The binder covers a surface made up of an exposed strand, nearby loops and helical segments on its target, a CarD-like/TRCF RNAP-interacting domain-containing protein from Agathobacter. It is an 84-residue minibinder with two helices and two strands.

Target sequence: MFEVGEYVLKIGNGVCRIDQIGHPDFAVGDKTQMYYYLVPEVKKGSKLYVPVEGAETKIRDVMTKEEAMELIGQFTRIEPLQVKVEKLREQEYKEAIRSGKPHCLVSVLKDLYNRRKARQDAGKKSTACDEKYFRMAEDELYTELAFALDKDIDDIPVMISEEFLNQ

Starting binder sequence: GISQEEVDRMLDEILVAAKRVLLMGNEESRRELEQLIEKYERRIKQEVDKDLPPGEHAKVTIEADMSEENGKSKVHLDMSIEVQ

Here is the predicted structure of the unmutated complex.
Amino acid sequence: MFEVGEYVLKIGNGVCRIDQIGHPDFAVGDKTQMYYYLVPEVKKGSKLYVPVEGAETKIRDVMTKEEAMELIGQFTRIEPLQVKVEKLREQEYKEAIRSGKPHCLVSVLKDLYNRRKARQDAGKKSTACDEKYFRMAEDELYTELAFALDKDIDDIPVMISEEFLNQ
Amino acid sequence: GISQEEVDRMLDEILVAAKRVLLMGNEESRRELEQLIEKYERRIKQEVDKDLPPGEHAKVTIEADMSEENGKSKVHLDMSIEVQ
């Protein structure tokens, strides 16, 4: 169980600060259900309301600095996500992001970066679907890396982009 | 607001649709599940927005997590709400 003021990794949204624990004013179902009120680091003007019951499938501790450095050292060795059937591409991105596993996020980002580069080389823009999942994976991975490494989140995109370009 | 009974009915319908996707695995069953989720996300959003200050809006997300444990298929439903 997490406490007010703690930072957690919210799967799908990145690092969040727990602002409150309580019963929201809006009425959805069981009024006795407790919620974590999460404020995402990438979007501090919003709040996420996640039920305390079952929250372990949605939030976890942020990785350690050592874990973050190990992941970065593995960037070039992590294979891009292998989408077998094109019509299932969006579902595969959803599943990888939903797993909450940093390796899976890197594999998604590598695949989407490769697709963006291939489209740019062909004079095309990225699709709305690709940009949606790129942003989702970036927000989750970048906020966690920045937090774990005690770095400005704005420095992370350059570092990650350079790693993908050196493949 | 939305009562627990109404929420339970919505989630039960989504659960049935998700189990159909596991059994059939075709495009129509997946589309049916997606449409049902979007329908109930909108309905819950409408009720939440009524309780929010002017200028604030909710985004409701319902996720169906389909997994396999010990050779059995399981479906788990999660709901979360974002307000901005």
């Amino acid at each position: 169980m997490f406490e007010v003021g703690e930072y957690v990794l919210k799967i799908g949204n990145g690092v969040c600060r727990i602002d409150q624990i309580g019963h929201p004013d809006f009425a959805v179902g069981d009024k006795t259900q407790m919620y974590y009120y999460l404020v995402p680091e990438v979007k501090k003007g919003s709040k996420l309301y996640v039920p305390v019951e079952g929250a372990e499938t949605k939030i976890r501790d942020v990785m350690t600095k050592e874990e973050a450095m190990e992941l970065i050292g593995q960037f070039t060795r992590i294979e891009p996500l292998q989408v077998k059937v094109e019509k299932l591409r969006e579902q595969e991105y959803k599943e990888a992001i939903r797993s909450g596993k940093p390796h899976c996020l890197v594999s998604v980002l590598k695949d989407l970066y490769n697709r963006r580069k291939a489209r740019q080389d062909a004079g095309k823009k990225s699709t709305a679907c690709d940009e949606k999942y790129f942003r989702m994976a970036e927000d989750e991975l970048y906020t966690e890396l920045a937090f774990a490494l005690d770095k400005d989140i704005d420095d992370i995109p350059v570092m990650i982009s350079e790693e993908f370009l050196n493949q | 607001g939305i009562s627990q009974e109404e929420v339970d009915r919505m989630l039960d319908e989504i659960l049935v649709a998700a189990k159909r996707v596991l059994l059939m695995g075709n495009e129509e069953s997946r589309r049916e599940l997606e449409q049902l989720i979007e329908k109930y996300e909108r309905r819950i959003k409408q009720e939440v927005d009524k309780d929010l200050p002017p200028g604030e809006h909710a985004k409701v997300t319902i996720e169906a997590d389909m997994s396999e444990e010990n050779g059995k298929s399981k479906v788990h439903l999660d709901m979360s709400i974002e307000v901005q």

All structures and outcomes here are computed predictions, and real binding may differ. Each variant is made from, and compared with, the working design, meaning the best one so far.

## Variant 1: S80D

What does S80D do in the binder's second strand?

Result: Predicted affinity rises sharply. The serine only grazed target Y49, whereas the aspartate forms salt bridges with target K10 and K58. Pairing an acid with these positive charges probably explains the gain. S80D enters the working design.

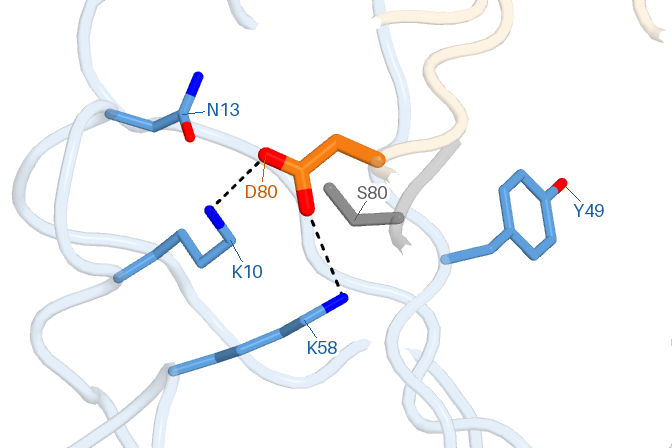
S80D, with the old side chain gray, the new one orange, and target K10, N13, Y49 and K58 blue. Dashes in these pictures mark polar contacts in a single prediction; only those that persist from model to model count as bonds in the text.

## Variant 2: D65E and I81S

How do D65E and I81S, one in each strand, fare together?

Result: The variant is predicted to bind far worse and is dropped. It cannot be placed reliably on the target. Previously, D65 formed a salt bridge with target R98, while I81 lay against target F26 and V28 and paired its backbone with target Y49. Losing that hydrophobic side chain is a plausible cause, but neither mutation is isolated.

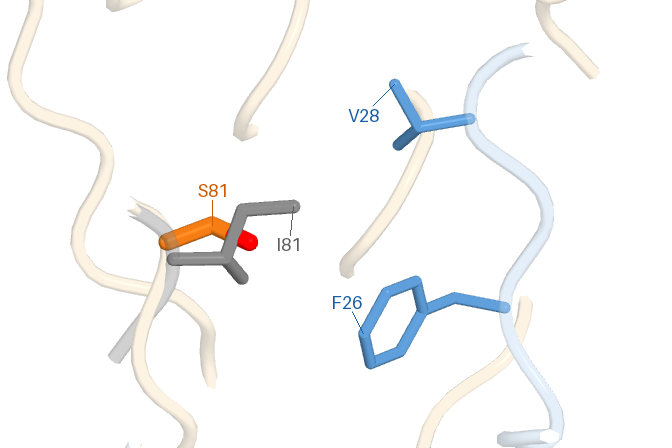
I81S, laid onto the earlier design's pose, with target F26 and V28.

## Variant 3: M79E

Does the second strand benefit from another acid, M79E?

Result: Predicted affinity falls, so M79 stays. Both residues hydrogen-bond to target K58 through their backbone, so the contacts leave the loss unexplained.

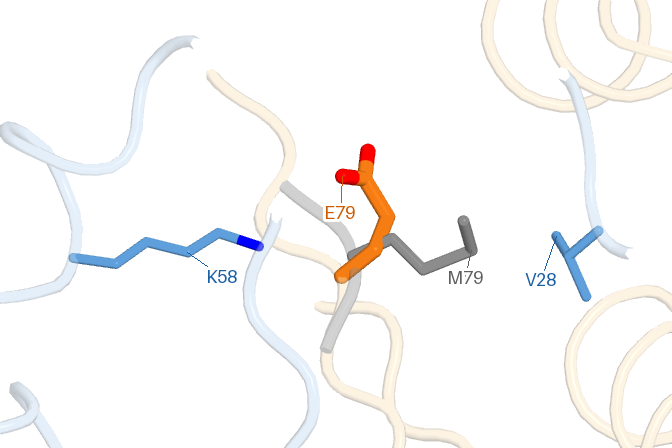
M79E with target V28 and K58.

## Variant 4: V83L

What happens when V83L enlarges a side chain near the binder's end?

Result: The variant is a much poorer predicted binder, and V83 stays. Leucine keeps valine's backbone pairing with target K47 and its contact with target Y49, and also reaches target F26. These contacts do not explain the loss, though valine generally suits strands better.

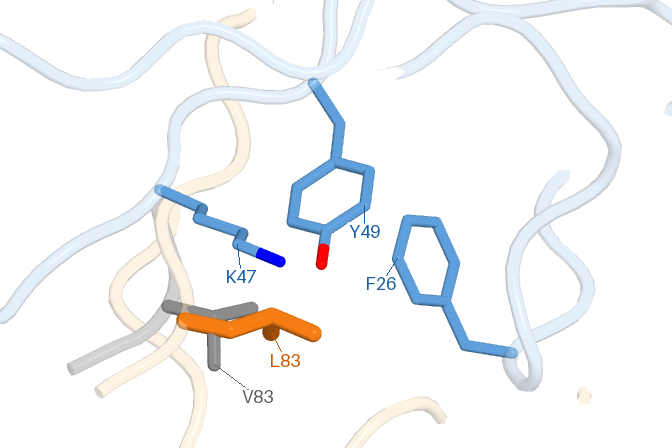
V83L with target F26, K47 and Y49.

## Variant 5: M79Y and E82V

How does the second strand take M79Y with E82V?

Result: The pair is predicted to be harmful and is discarded. Y79 keeps the backbone bond to target K58 and adds contact with target V28. V82 still touches target L48 but loses glutamate's salt bridge to target K43 and hydrogen bond to target S46. Those losses may matter, though either mutation could be responsible.

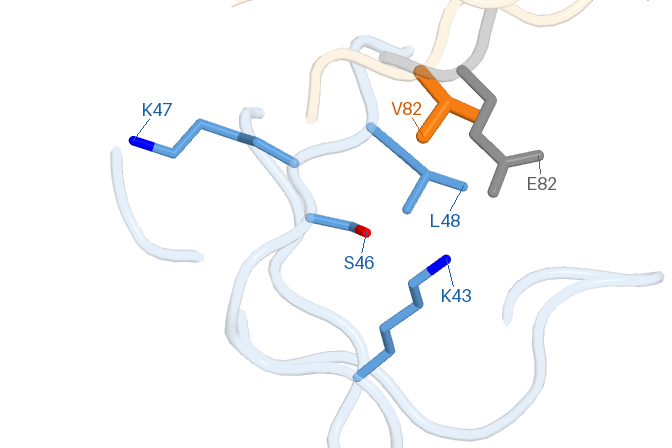
E82V with target K43, S46, K47 and L48.

## Variant 6: D80P

What follows when D80P puts proline in this strand?

Result: Predicted affinity falls steeply, and D80 stays. No dependable bound arrangement emerges. Proline cannot form aspartate's salt bridges with target K10 and K58, and it may also distort the strand.

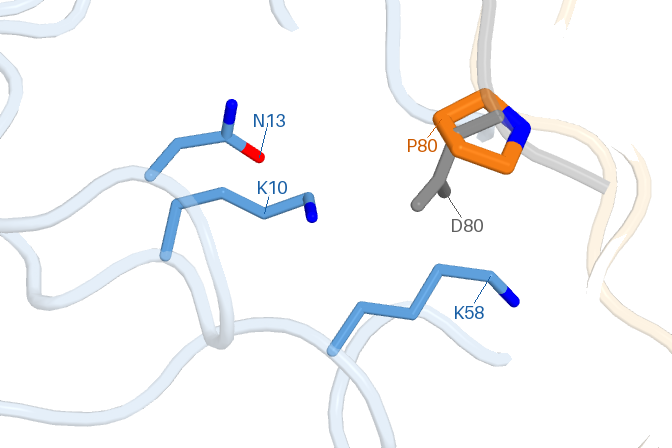
D80P with target K10, N13 and K58.

## Variant 7: D78M

What is the effect of D78M, which makes a second-strand acid nonpolar?

Result: The variant is predicted to bind much worse, so D78 remains. Methionine rests against target K58, where aspartate formed a salt bridge. Contact alone seems a poor substitute for charge pairing here.

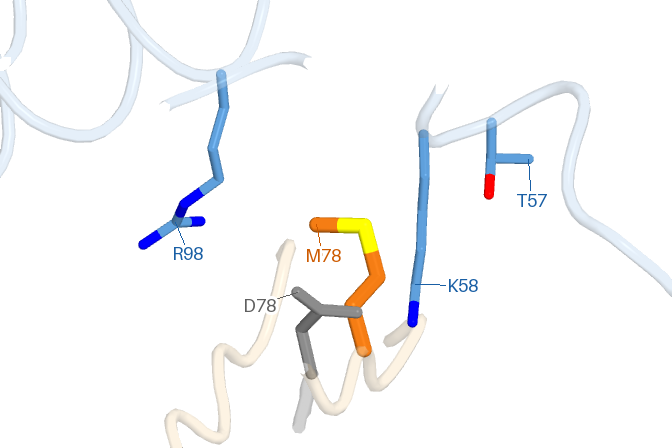
D78M with target T57, K58 and R98.

## Variant 8: E82Q

Does swapping an acid for its amide, E82Q, matter?

Result: Predicted affinity falls, and E82 stays. Glutamine preserves the contacts with target S46 and L48 but loses the salt bridge to target K43. The loss comes despite a new hydrogen bond between binder H76 and target R98, suggesting that the charge counts.

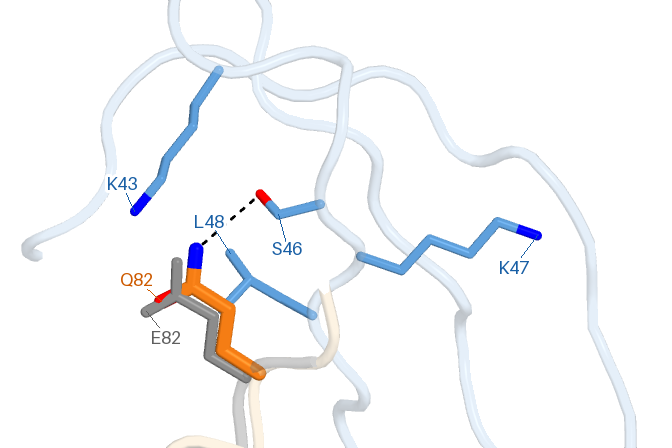
E82Q with target K43, S46, K47 and L48.

## Variant 9: L52V and E82Q

What if the loop mutation L52V accompanies E82Q?

Result: This is a poorer predicted binder than the working design, and neither mutation is kept. L52 only brushed target F26, and valine makes no lasting contact. Q82 again lacks the bridge to target K43, a likely cost that new contacts with target D25, V28 and D30 do not offset.

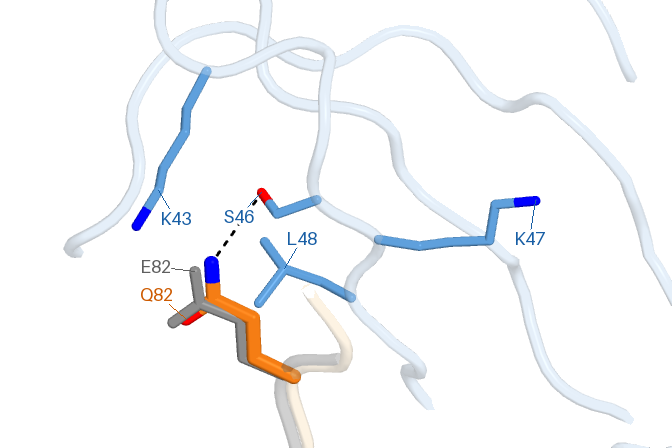
E82Q beside target K43, S46, K47 and L48.

## Variant 10: D51L

How does D51L in the second helix fare?

Result: It is predicted to be very harmful, so D51 remains. Both side chains touch target F26, which binder L52 and V83 now also contact. However, binder I2 and Q4 lose their hydrogen bonds to the backbone of target A27, G29 and D30. A looser hold on this loop may outweigh the added packing.

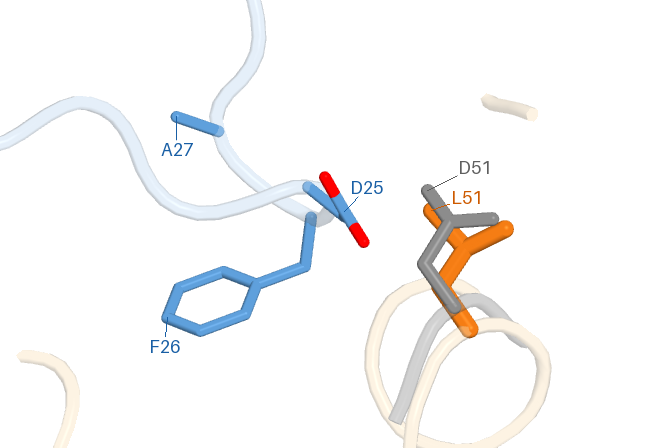
D51L with target D25, F26 and A27.

## Variant 11: E82K

What does the charge reversal E82K do?

Result: Predicted affinity falls sharply, and E82 is retained. The binder's position on the target becomes uncertain. Glutamate paired with target K43, which a lysine would probably repel.

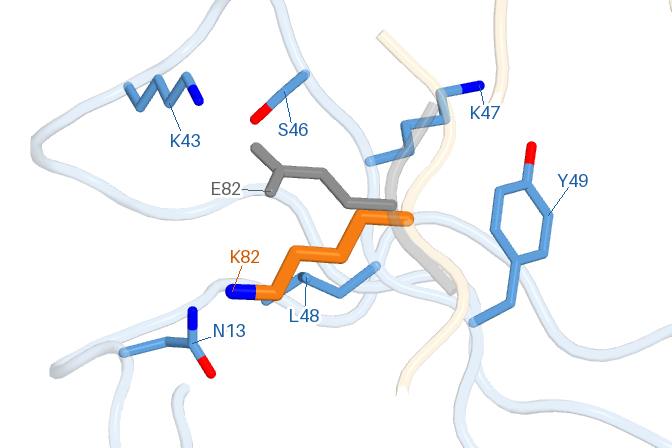
E82K, laid onto the earlier design's pose, with target N13, K43, S46, K47, L48 and Y49.

## Variant 12: D65F

What comes of D65F, which places an aromatic ring in the first strand?

Result: The variant is a better predicted binder and becomes the working design. Phenylalanine gives up aspartate's salt bridge with target R98 but lies against both K94 and R98 on the target helix. Binder H76 also gains contact with target R98. The long hydrocarbon stems of lysine and arginine probably offer the ring a good surface.

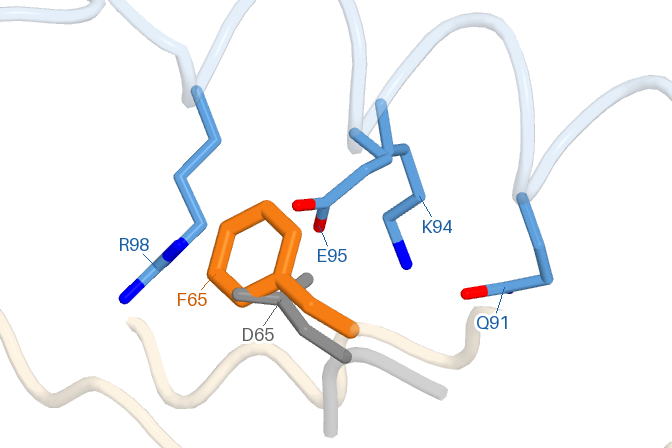
D65F with target Q91, K94, E95 and R98.

## Variant 13: E82D

How does a shorter acid, E82D, compare?

Result: It is predicted to bind worse, so E82 stays. Aspartate hydrogen-bonds to target S46 and the backbone of target K47, and still touches target L48. The salt bridge to target K43 disappears, as does binder Q84's contact with target S46. This position appears to need reach as well as charge.

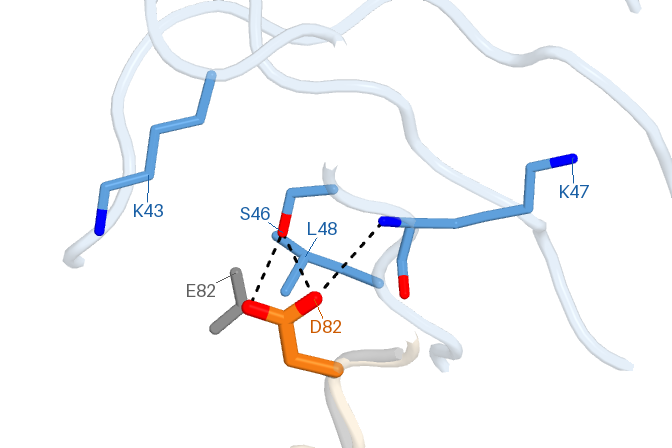
E82D with target K43, S46, K47 and L48.

## Variant 14: V7L and H76K

What do V7L in the first helix and H76K in the second strand do together?

Result: Predicted affinity rises, and both join the working design. L7 settles against target V28, which valine scarcely reached. K76 still touches target R98 but trades histidine's hydrogen bond for a close approach of like charges. Meanwhile, binder E63 gains a salt bridge with target K94. The gains may outweigh any repulsion, but neither mutation can be credited alone.

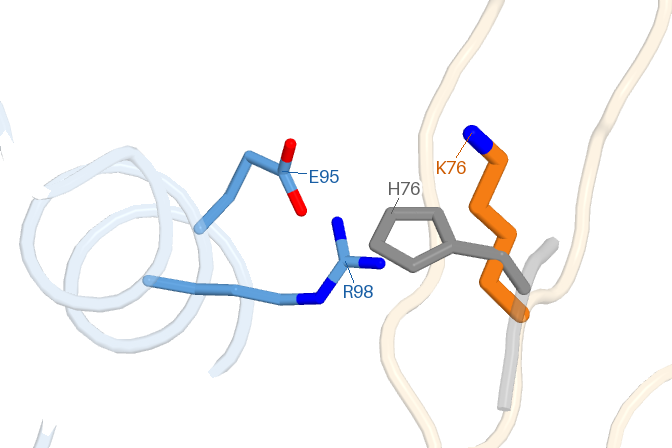
H76K with target E95 and R98.

## Variant 15: V48L and M66S

How does V48L in the second helix combine with M66S in the first strand?

Result: The pair is predicted to be harmful and is dropped. L48 touches target V28 as well as F26, and S66 exchanges methionine's contact with target Q91 for a hydrogen bond to target E95. Despite some new contacts elsewhere, binder E63 and F65 stop packing against target K94, and binder D51 leaves target F26. These losses may contribute, but the two mutations' effects cannot be separated.

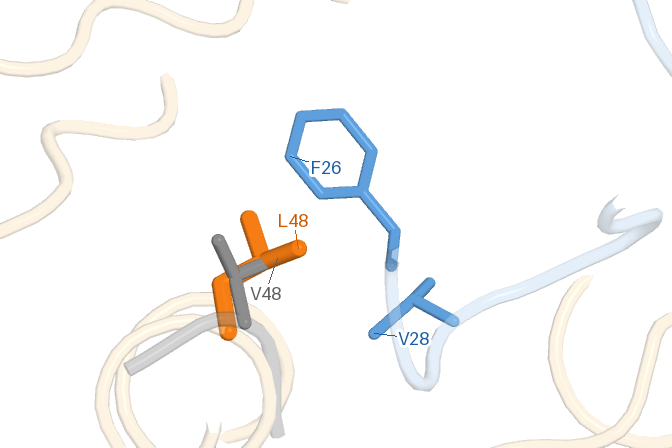
V48L with target F26 and V28.

## Variant 16: D80V

What happens with D80V, which introduces a strand-favoring residue?

Result: Predicted affinity falls greatly, and D80 stays. Valine touches target K10, V50 and K58 but forms neither of aspartate's salt bridges. Binder E63 and F65 also lose contact with target K94. Together with serine and proline, this points to a need for negative charge here.

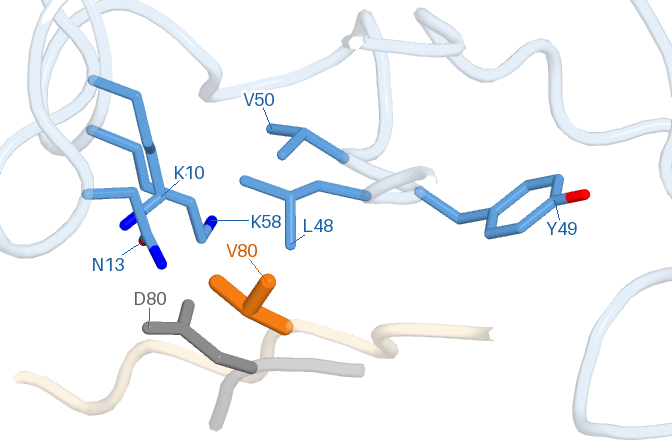
D80V with target K10, N13, L48, Y49, V50 and K58.

## Variant 17: V48I and D51L

How does the second helix respond to V48I with D51L?

Result: The variant is a poorer predicted binder and is set aside. Both positions still touch target F26, and I48 adds target V28. Binder I2 loses its backbone bond to target A27, and binder E63 switches from target K94 to R98. The lost loop bond echoes D51L alone, making that mutation the likelier cause.

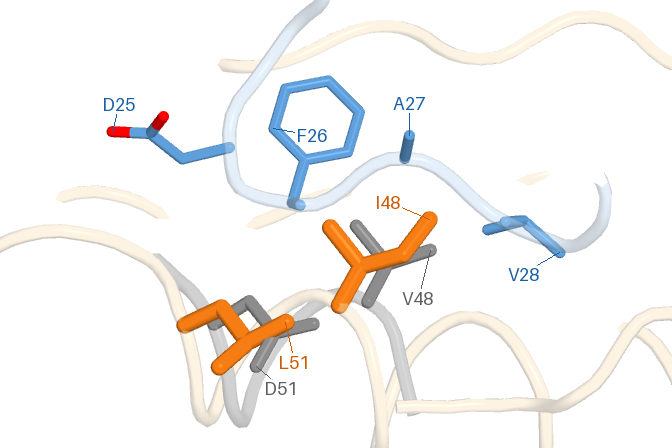
D51L and V48I with target D25, F26, A27 and V28.

## Variant 18: V48I and S73P

What if V48I comes with S73P in the second strand?

Result: Predicted affinity is about unchanged, and the working design stands. I48 again adds contact with target V28, while binder I81 shifts its packing from that residue to target Y49 and binder E68 meets target L88. Neither serine nor proline at position 73 steadily engages the target. The contacts seem rearranged without net benefit.

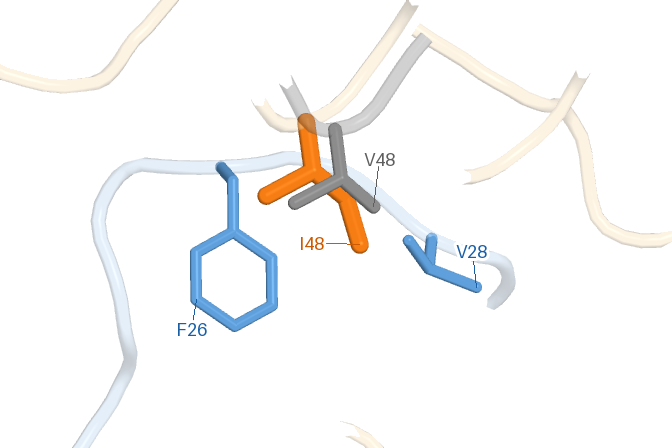
V48I with target F26 and V28.

## The final design

The best design is variant 14, which carries V7L, D65F, H76K and S80D. It is predicted to bind far better than the start, with a confidently modelled interface.

Final binder sequence: GISQEELDRMLDEILVAAKRVLLMGNEESRRELEQLIEKYERRIKQEVDKDLPPGEHAKVTIEAFMSEENGKSKVKLDMDIEVQ

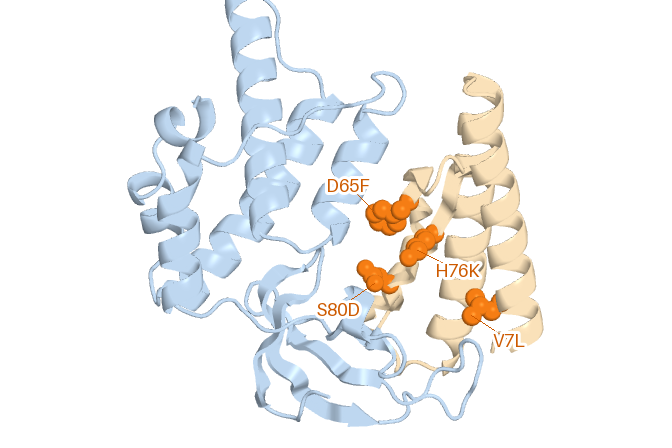
The final complex, with the target pale blue, the binder pale orange and side chains that differ from the start as orange spheres.

## What this target wants

The predictions favor a binder strand that pairs with the backbone of target K47 and Y49 and presents acids to the surrounding lysines. Binder D78 meets target K58, D80 bridges target K10 and K58, and E82 has the length to reach target K43. Along that strand, M79 and the branched hydrophobic residues I81 and V83 are worth keeping, though I81 is only changed in a pair.

On one flank, the predictions favor hydrophobic binder residues (L7, I44, V48 and I81) around target F26 and V28, with binder I2 and Q4 hydrogen-bonding to that loop's backbone. On the other, they favor an aromatic residue at binder position 65 against target K94 and R98.

They argue against neutralizing the strand's acids, shortening or reversing the charge of E82, and placing leucine at binder position 51 or 83. Extra hydrophobic contact does not by itself raise predicted affinity, especially when the strand's salt bridges or the bonds to the target loop are lost.